Side-chain substitutions in a minibinder against a Vibrionaceae PIN-like domain

The target was a PIN-like domain-containing protein from Vibrionaceae, or possibly one domain of it: MKIVLLDCDCVKADGYTFANEGQGAIKYIAVANHSAKLPKNPTGKPLGKVAPVFKNSSDFMLLYLLTKLLMRSKKLKGDNQHKIAIVTRDKALIEAIQMVAQRNNAQCYNYPRVRSLEADFYAR

The starting design was a 68-residue minibinder: MSLKRIFQVQVSANRDFHEEQVEEVRERKDLGGEERERLIRERERFYSEYGESLRKEKKRLQEAQRNQ

In silico complex, binder last:
């Protein structure tokens, strides 16, 4: 399964619509401190979650949601190789997500912008 | 984000996931009491094992930091 984590407080995501959300093999987890920063699903509704406004709240929420998703997959299926894209420029967040990915035997790729997903991640 | 906080988030996720899984089993109306209890015990074992795995990983990384 491919997982895309979007740090919408760091990267510009509000102009994107992820047409494959809910229909493909890609799970999108987007977090921002305001709904206006979130991308859209195919029906035009905001895609993701709004975090409380405090230091690193979005980082904690991304890490939390990723952890729960990986646990659900492991609990039900055992070994599923996941590929994770972390879209942010925040080095501390990248390192935290890489640590969780390594713990769960998942491949992790960092992208500095949402548009880089089309250039690389979707073909992996 | 500090190592301590990274693991605290994962501990919280493990607890919340466990509570959700147990509640899901309790809401299953198609299960007999014995089968329901068996599934809950399975989830409790999984929760305990994951929690121990987190504690071991945290200890390992803390030790690695002290040896730098």
């Amino acid at each position: 399964m491919k997982i895309v984590l979007l740090d919408c407080d760091c990267v510009k995501a509000d102009g994107y619509t992820f047409a494959n959300e809910g229909q493909g093999a890609i799970k999108y987890i987007a977090v921002a401190n305001h709904s206006a920063k979130l991308p859209k699903n195919p029906t035009g509704k905001p895609l993701g979650k709004v975090a409380p406004v405090f230091k690193n709240s979005s980082d904690f929420m991304l890490l939390y949601l990723l952890t729960k998703l990986l646990m659900r997959s492991k609990k039900l299926k055992g070994d599923n190789q996941h590929k994770i894209a972390i879209v942010t420029r925040d080095k501390a967040l990248i390192e935290a997500i890489q640590m969780v990915a390594q713990r769960n035997n998942a491949q992790c790729y960092n992208y500095p912008r949402v548009r880089s997903l089309e250039a690389d991640f979707y073909a992996r | 984000m500090s190592l301590k906080r990274i693991f605290q988030v994962q501990v919280s996720a493990n607890r919340d996931f466990h509570e959700e899984q147990v509640e899901e089993v309790r809401e299953r109306k198609d299960l007999g009491g014995e089968e329901r209890e068996r599934l809950i015990r399975e989830r409790e074992r999984f929760y305990s094992e994951y929690g121990e795995s987190l504690r071991k990983e945290k200890k390992r990384l803390q030790e690695a930091q002290r040896n730098q």

The site was a helical surface of the target, where Phe60, Leu63, Tyr64, Thr67, Met71, Ala96, Met99 and Val100 formed a largely nonpolar patch next to the basic Lys68, Arg72, Lys74, Lys75 and Arg103. The binder's first helix covered the patch with Ile6, Val9, Gln10, Ala13, Asn14 and Phe17, while its second helix brought Arg43, Tyr50, Ser53 and Leu54 toward the basic side. All structures and all changes in binding described here were computed, and none was checked by experiment.

The first trial, V11L+S12Q, came out ahead of the starting design in the prediction. On the binder's first helix, neither valine nor leucine at position 11 kept up any contact with the target, and Gln12 only grazed the target's Tyr64, as serine had. The contacts did not explain the gain, and neither substitution could be credited alone. Both were kept, and this variant became the reference, the running best on which the next trial was built and judged.

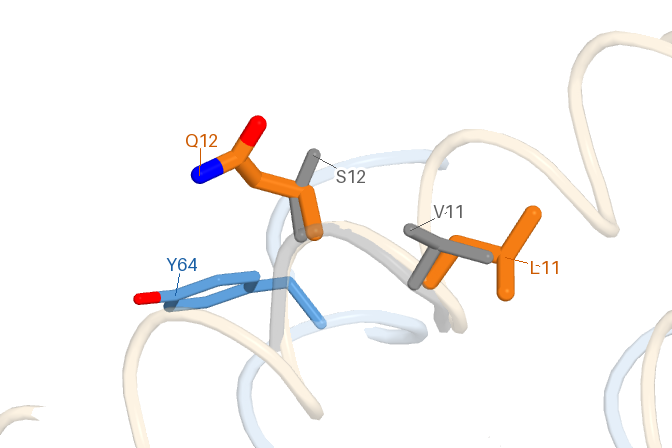
V11L+S12Q is shown with the target's Tyr64, with old side chains in gray, new ones in orange and the target residue in blue. Only one of the repeated predictions is pictured each time, with dashes for its possible hydrogen bonds; a bond that most other predictions lack is treated as absent in the text.

Q10F+R43K was predicted to diminish binding sharply. In the reference, the binder's Gln10 rested against the target's Thr67, and its Arg43 lay near the like-charged Lys75. The variant could not be placed reliably, so there were no new contacts to read. Lysine preserved the charge at 43, which made the bulky ring at 10 the likelier culprit, although the trial did not separate them.

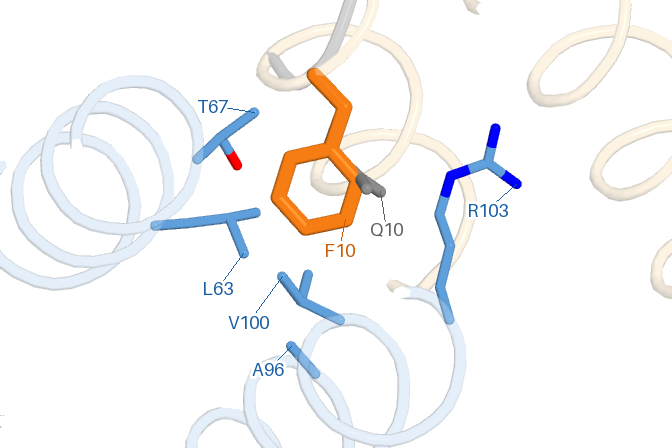
Q10F is shown with the variant laid onto the reference pose, among target residues Leu63, Thr67, Ala96, Val100 and Arg103.

Q10M, made alone, came out far behind in the prediction. Where glutamine had sat against the target's Thr67, methionine left the binder without a dependable placement. Methionine is flexible and close to glutamine in size, so bulk alone was a poor explanation, and the shape or polarity of the amide probably mattered.

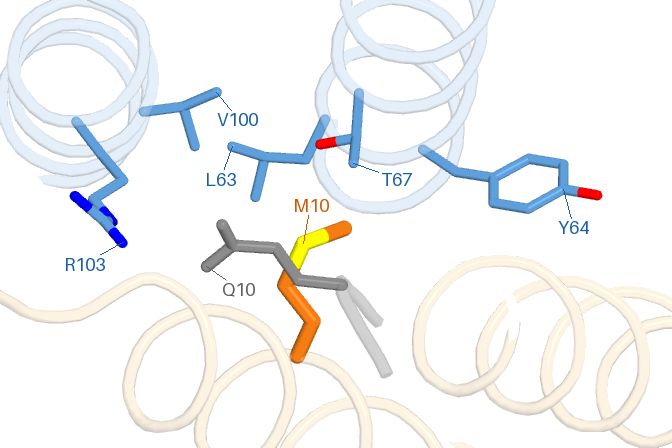
Q10M is shown with the target's Leu63, Tyr64, Thr67, Val100 and Arg103.

On the second helix, R43D was predicted to boost binding. Arginine had held a positive charge beside the target's Lys75, and aspartate formed a salt bridge with it instead. The binder's Phe46 also settled against Lys75, while its Glu20 gave up a salt bridge to the target's Arg72. Turning repulsion into attraction was the likely source of the gain, and Asp43 entered the reference.

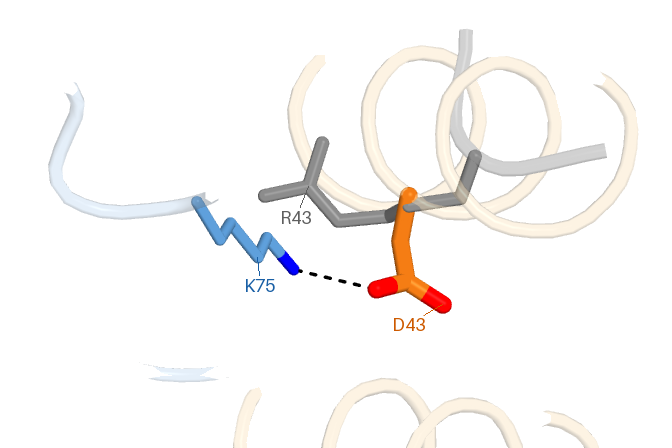
R43D is shown beside the target's Lys75.

With Q10F+F17S, the design fell far behind in the prediction. The binder's Phe17 had lain across the target's Met71, Arg72 and Lys75, whose long side chains offer a ring plenty of nonpolar surface, and Gln10 had met Thr67. No trustworthy complex emerged. Serine could hardly have filled the ring's place, but Q10F was already suspect, so the blame could not be divided.

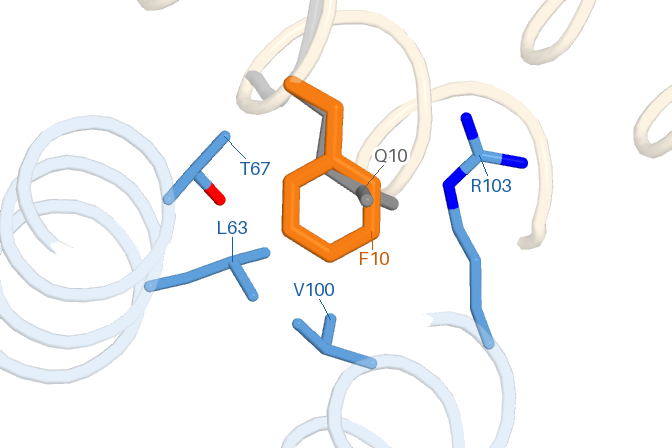
Q10F is shown with the variant superimposed on the reference pose, alongside the target's Leu63, Thr67, Val100 and Arg103.

F46K came out about level in the prediction. The binder's Phe46 had leaned on the target's Lys74 and Lys75, whereas lysine made no lasting contact, and the salt bridge from binder Glu20 to target Arg72 returned. Either the ring contributed little or the recovered bridge offset its loss. The reference kept Phe46.

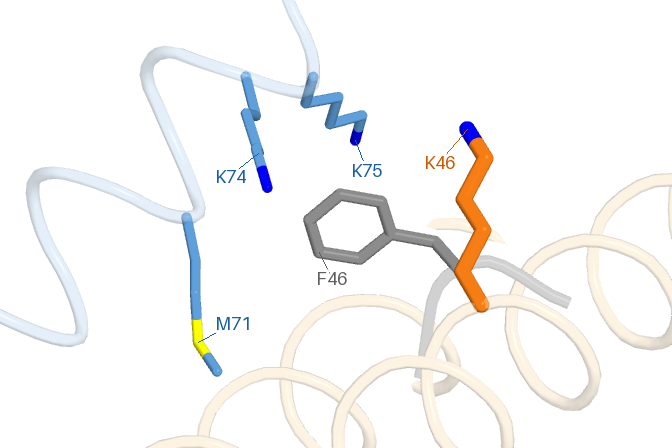
F46K is shown with target residues Met71, Lys74 and Lys75.

Back on the first helix, Q12K+A13T was predicted to diminish binding greatly. The binder's Gln12 had only brushed the target's Tyr64, but Ala13 had been tucked against Tyr64 and Thr67. The variant had no reliable bound arrangement. A branched threonine may have been too large for the space around the alanine methyl, though the added charge at 12 could not be excluded.

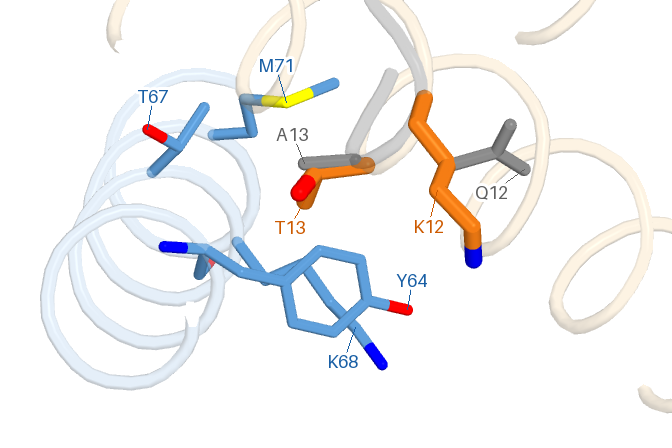
Q12K+A13T is shown with the variant laid onto the reference pose, near the target's Tyr64, Thr67, Lys68 and Met71.

L54D came out far behind in the prediction. The binder's Leu54 had rested along the target's Arg103, and aspartate replaced that contact with a salt bridge to the same residue. An opposite charge was evidently not enough. Leucine probably shielded the hydrocarbon part of the arginine, whereas aspartate offers little nonpolar surface, is costly to strip of water and favors helices less.

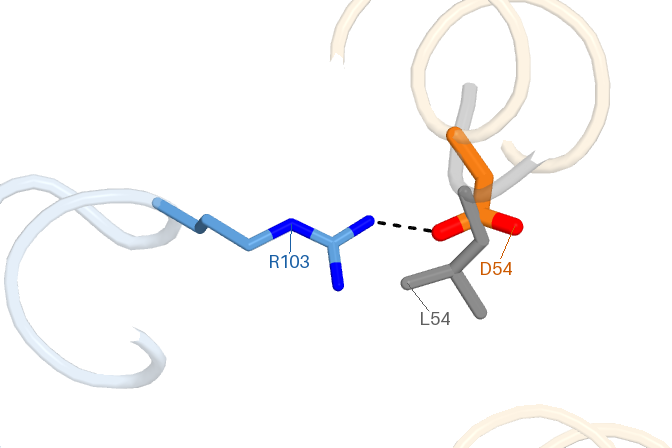
L54D is shown next to the target's Arg103.

A turn farther along the second helix, E57K was predicted to diminish binding severely. The binder's Glu57 had made only glancing contact with the target's Arg103, yet with lysine the binder could not be positioned with any certainty. So slight a contact did not explain the result. Reversing a charge near the basic side of the site may have caused repulsion, which needs no direct contact.

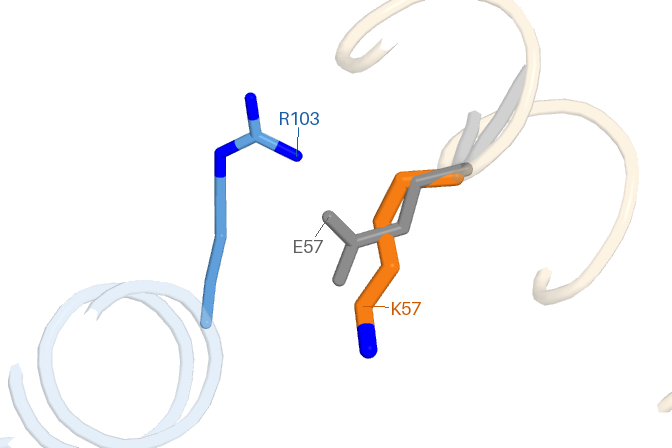
E57K is shown with the target's Arg103, with the variant placed on the reference pose.

D43E came out ahead in the prediction. Both acids formed a salt bridge with the target's Lys75, so the contacts alone did not distinguish them. Glutamate's extra methylene may have eased the geometry of the bridge, and it is also more comfortable in a helix. Glu43 was carried forward.

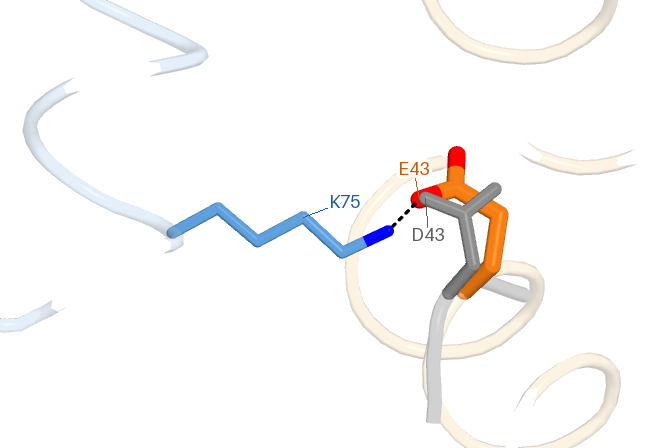
D43E is shown with the target's Lys75.

The next trial, Y50E, was predicted to boost binding. The binder's Tyr50 had lain against the target's Met71 and hydrogen-bonded to Arg103. Glutamate gave up Met71, but ran alongside the target's Lys74 and formed salt bridges with both Lys74 and Arg103. An acid spanning these basic side chains apparently suited the spot better than a ring, and Glu50 joined the reference.

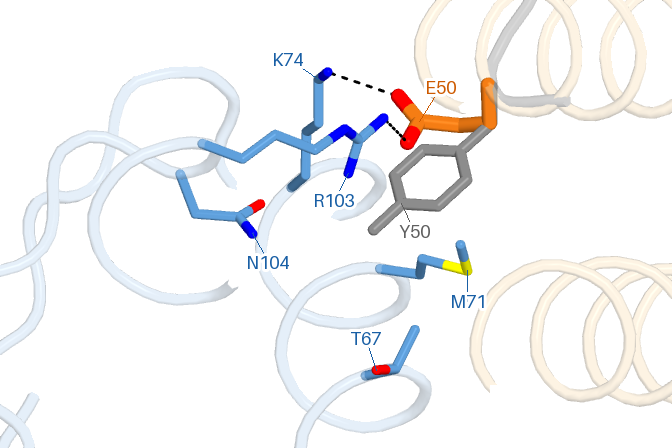
Y50E is shown among target residues Thr67, Met71, Lys74, Arg103 and Asn104.

F17P+F46E finished far behind in the prediction. Pro17 still met the target's Arg72 and Lys75 but traded Met71 for Lys68, and Glu46 kept none of Phe46's contacts with Met71, Lys74 and Lys75. The changes spread along the interface. The binder's Ile6 and Asp16 no longer lay against the target's Met99 and Tyr64, respectively, and Glu20 lost its salt bridge to Lys68. New contacts from the binder's Met1, Ala13 and Glu50 to the target's Leu93, Lys68 and Met71 did not compensate. Proline, which lacks a backbone amide hydrogen, plausibly distorted the first helix, but it was not tested alone.

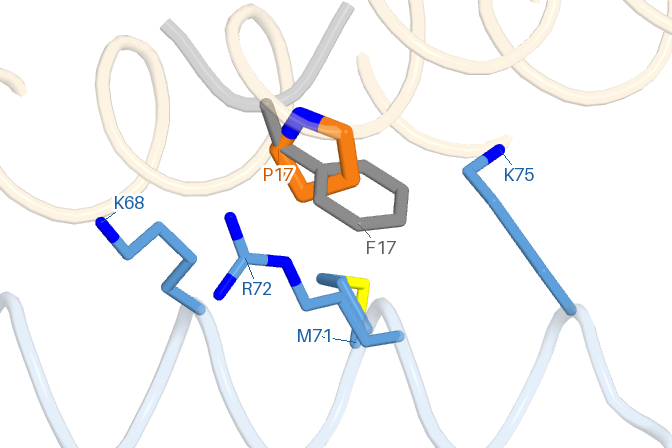
F17P is shown with the target's Lys68, Met71, Arg72 and Lys75.

Q12I was predicted to leave binding about unchanged. Isoleucine sat against the target's Tyr64, which glutamine had only skimmed. The closer contact brought no clear benefit, suggesting that this position was peripheral, and the reference retained Gln12.

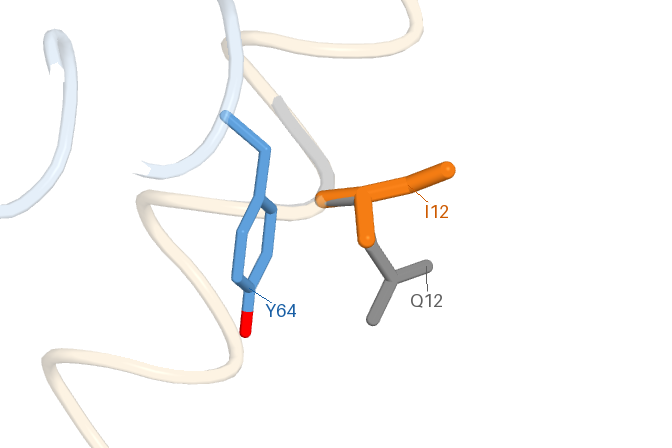
Q12I is shown beside the target's Tyr64.

E50D came out far behind in the prediction. The shorter acid kept the salt bridge to the target's Lys74, but no longer lay along that side chain or bridged to Arg103. The binder's Phe46 also lost contact with the target's Met71 and Lys75. Since tyrosine and glutamate both reached Arg103 and aspartate did not, length seemed to matter here as well as charge.

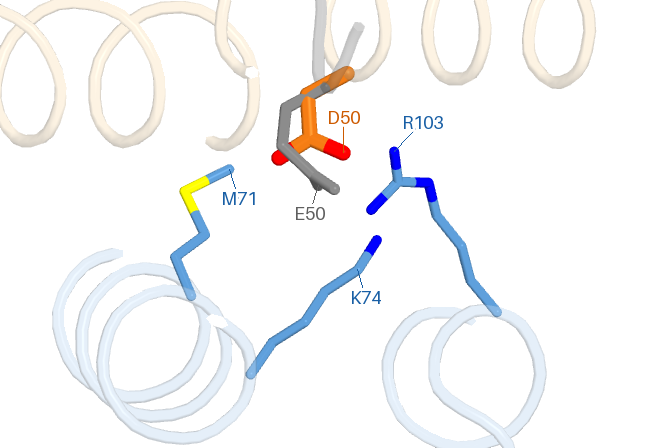
E50D is shown with target residues Met71, Lys74 and Arg103.

Q10M, now made in the reference carrying Glu43 and Glu50, was predicted to diminish binding sharply. The binder's Gln10 had nestled against the target's Thr67 and Val100, whereas Met10 met Phe60 and Tyr64 with the binder docked differently. The added salt bridges of the second helix apparently could not hold the original arrangement without the glutamine.

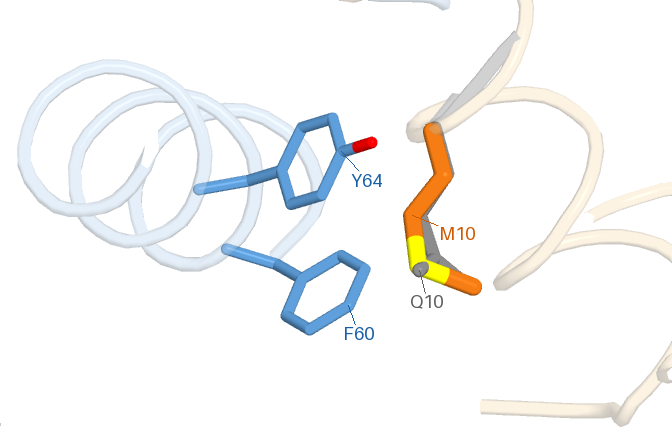
Q10M is shown with the target's Phe60 and Tyr64, with the reference binder laid onto the variant's pose.

A13Y+E57W landed far behind in the prediction. The binder's Ala13 had fitted against the target's Tyr64 and Thr67, and Glu57 had just reached Arg103, but the variant yielded no convincing complex. Crowding at 13 would agree with the threonine variant, and loss of the acid at 57 would agree with E57K, so either or both could have been responsible.

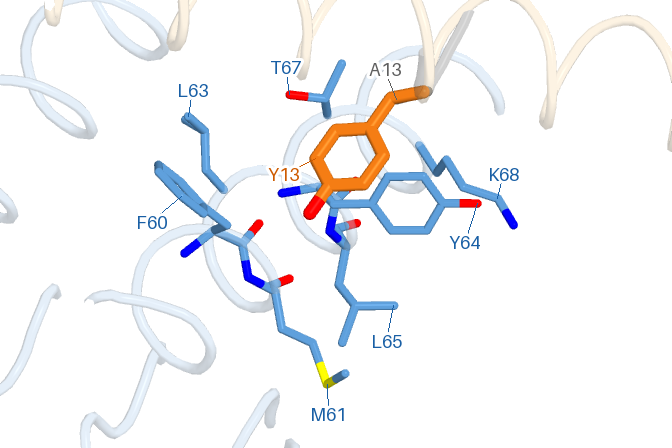
A13Y is shown with the variant laid onto the reference pose, among target residues including Phe60, Leu63, Tyr64, Thr67 and Lys68.

F17E was predicted to diminish binding greatly. The binder's Phe17 had covered the target's Met71, Arg72 and Lys75. Glutamate did not pair with either of those basic residues, and instead formed salt bridges with the target's Lys27 and Lys49 in a different binding arrangement. This suggested that position 17 anchored the helix through nonpolar contact, despite the positive charges around it.

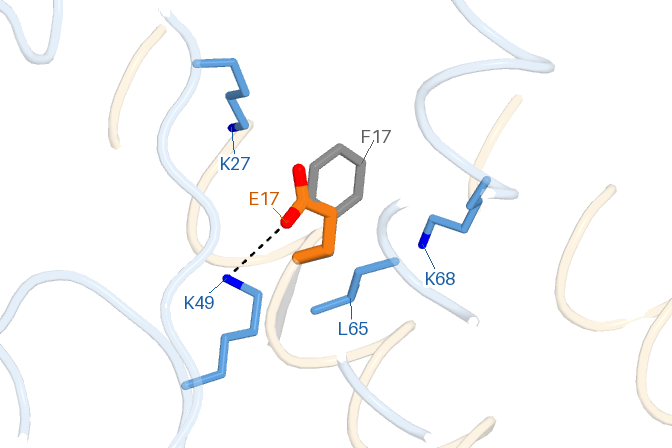
F17E is shown with the target's Lys27, Lys49, Leu65 and Lys68, with the reference binder laid onto the variant's pose.

The best design overall carried V11L+S12Q+R43E+Y50E and came out far ahead of the start in the prediction, with a confidently modelled interface. Its sequence was: MSLKRIFQVQLQANRDFHEEQVEEVRERKDLGGEERERLIREEERFYSEEGESLRKEKKRLQEAQRNQ

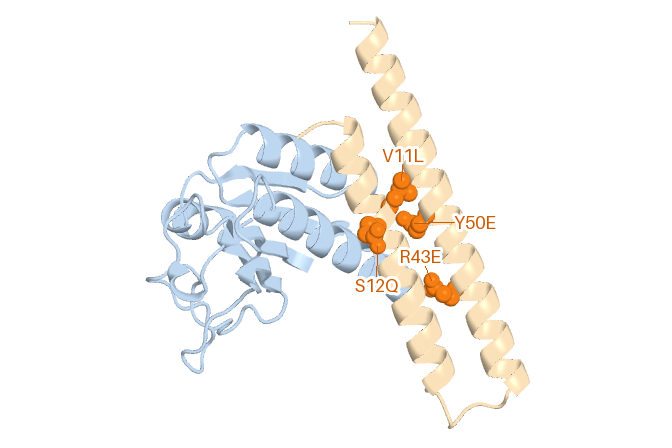
The whole final complex is shown with the target in pale blue, the binder in pale orange and the side chains that differ from the start as orange spheres.

Taken together, the predictions favored a binder whose first helix fitted the nonpolar patch closely. That meant glutamine at 10 against the target's Thr67 and Val100, phenylalanine at 17 across Met71, Arg72 and Lys75, and probably a side chain as small as alanine at 13, although that position was never changed alone. The binder's Ile6 and Val9 added nonpolar contact around the target's Leu63, Asp16 hydrogen-bonded to Tyr64, and Glu20 paired with Lys68, but none of these was varied. Binder positions 12 and 46 each tolerated a change of chemistry.

On the second helix, the predictions favored acids with enough reach: glutamate at 43 for the target's Lys75, and at 50 for Lys74 and Arg103. They also favored keeping the binder's nonpolar Leu54 against Arg103, with Glu57 nearby. They disfavored positive charge at 43 or 57, hydrophobic replacements at 10 and the shorter acid at 50. Acids also fared badly at 17 and 54, where the target's basic residues appeared to be better served by nonpolar contact than by an opposite charge.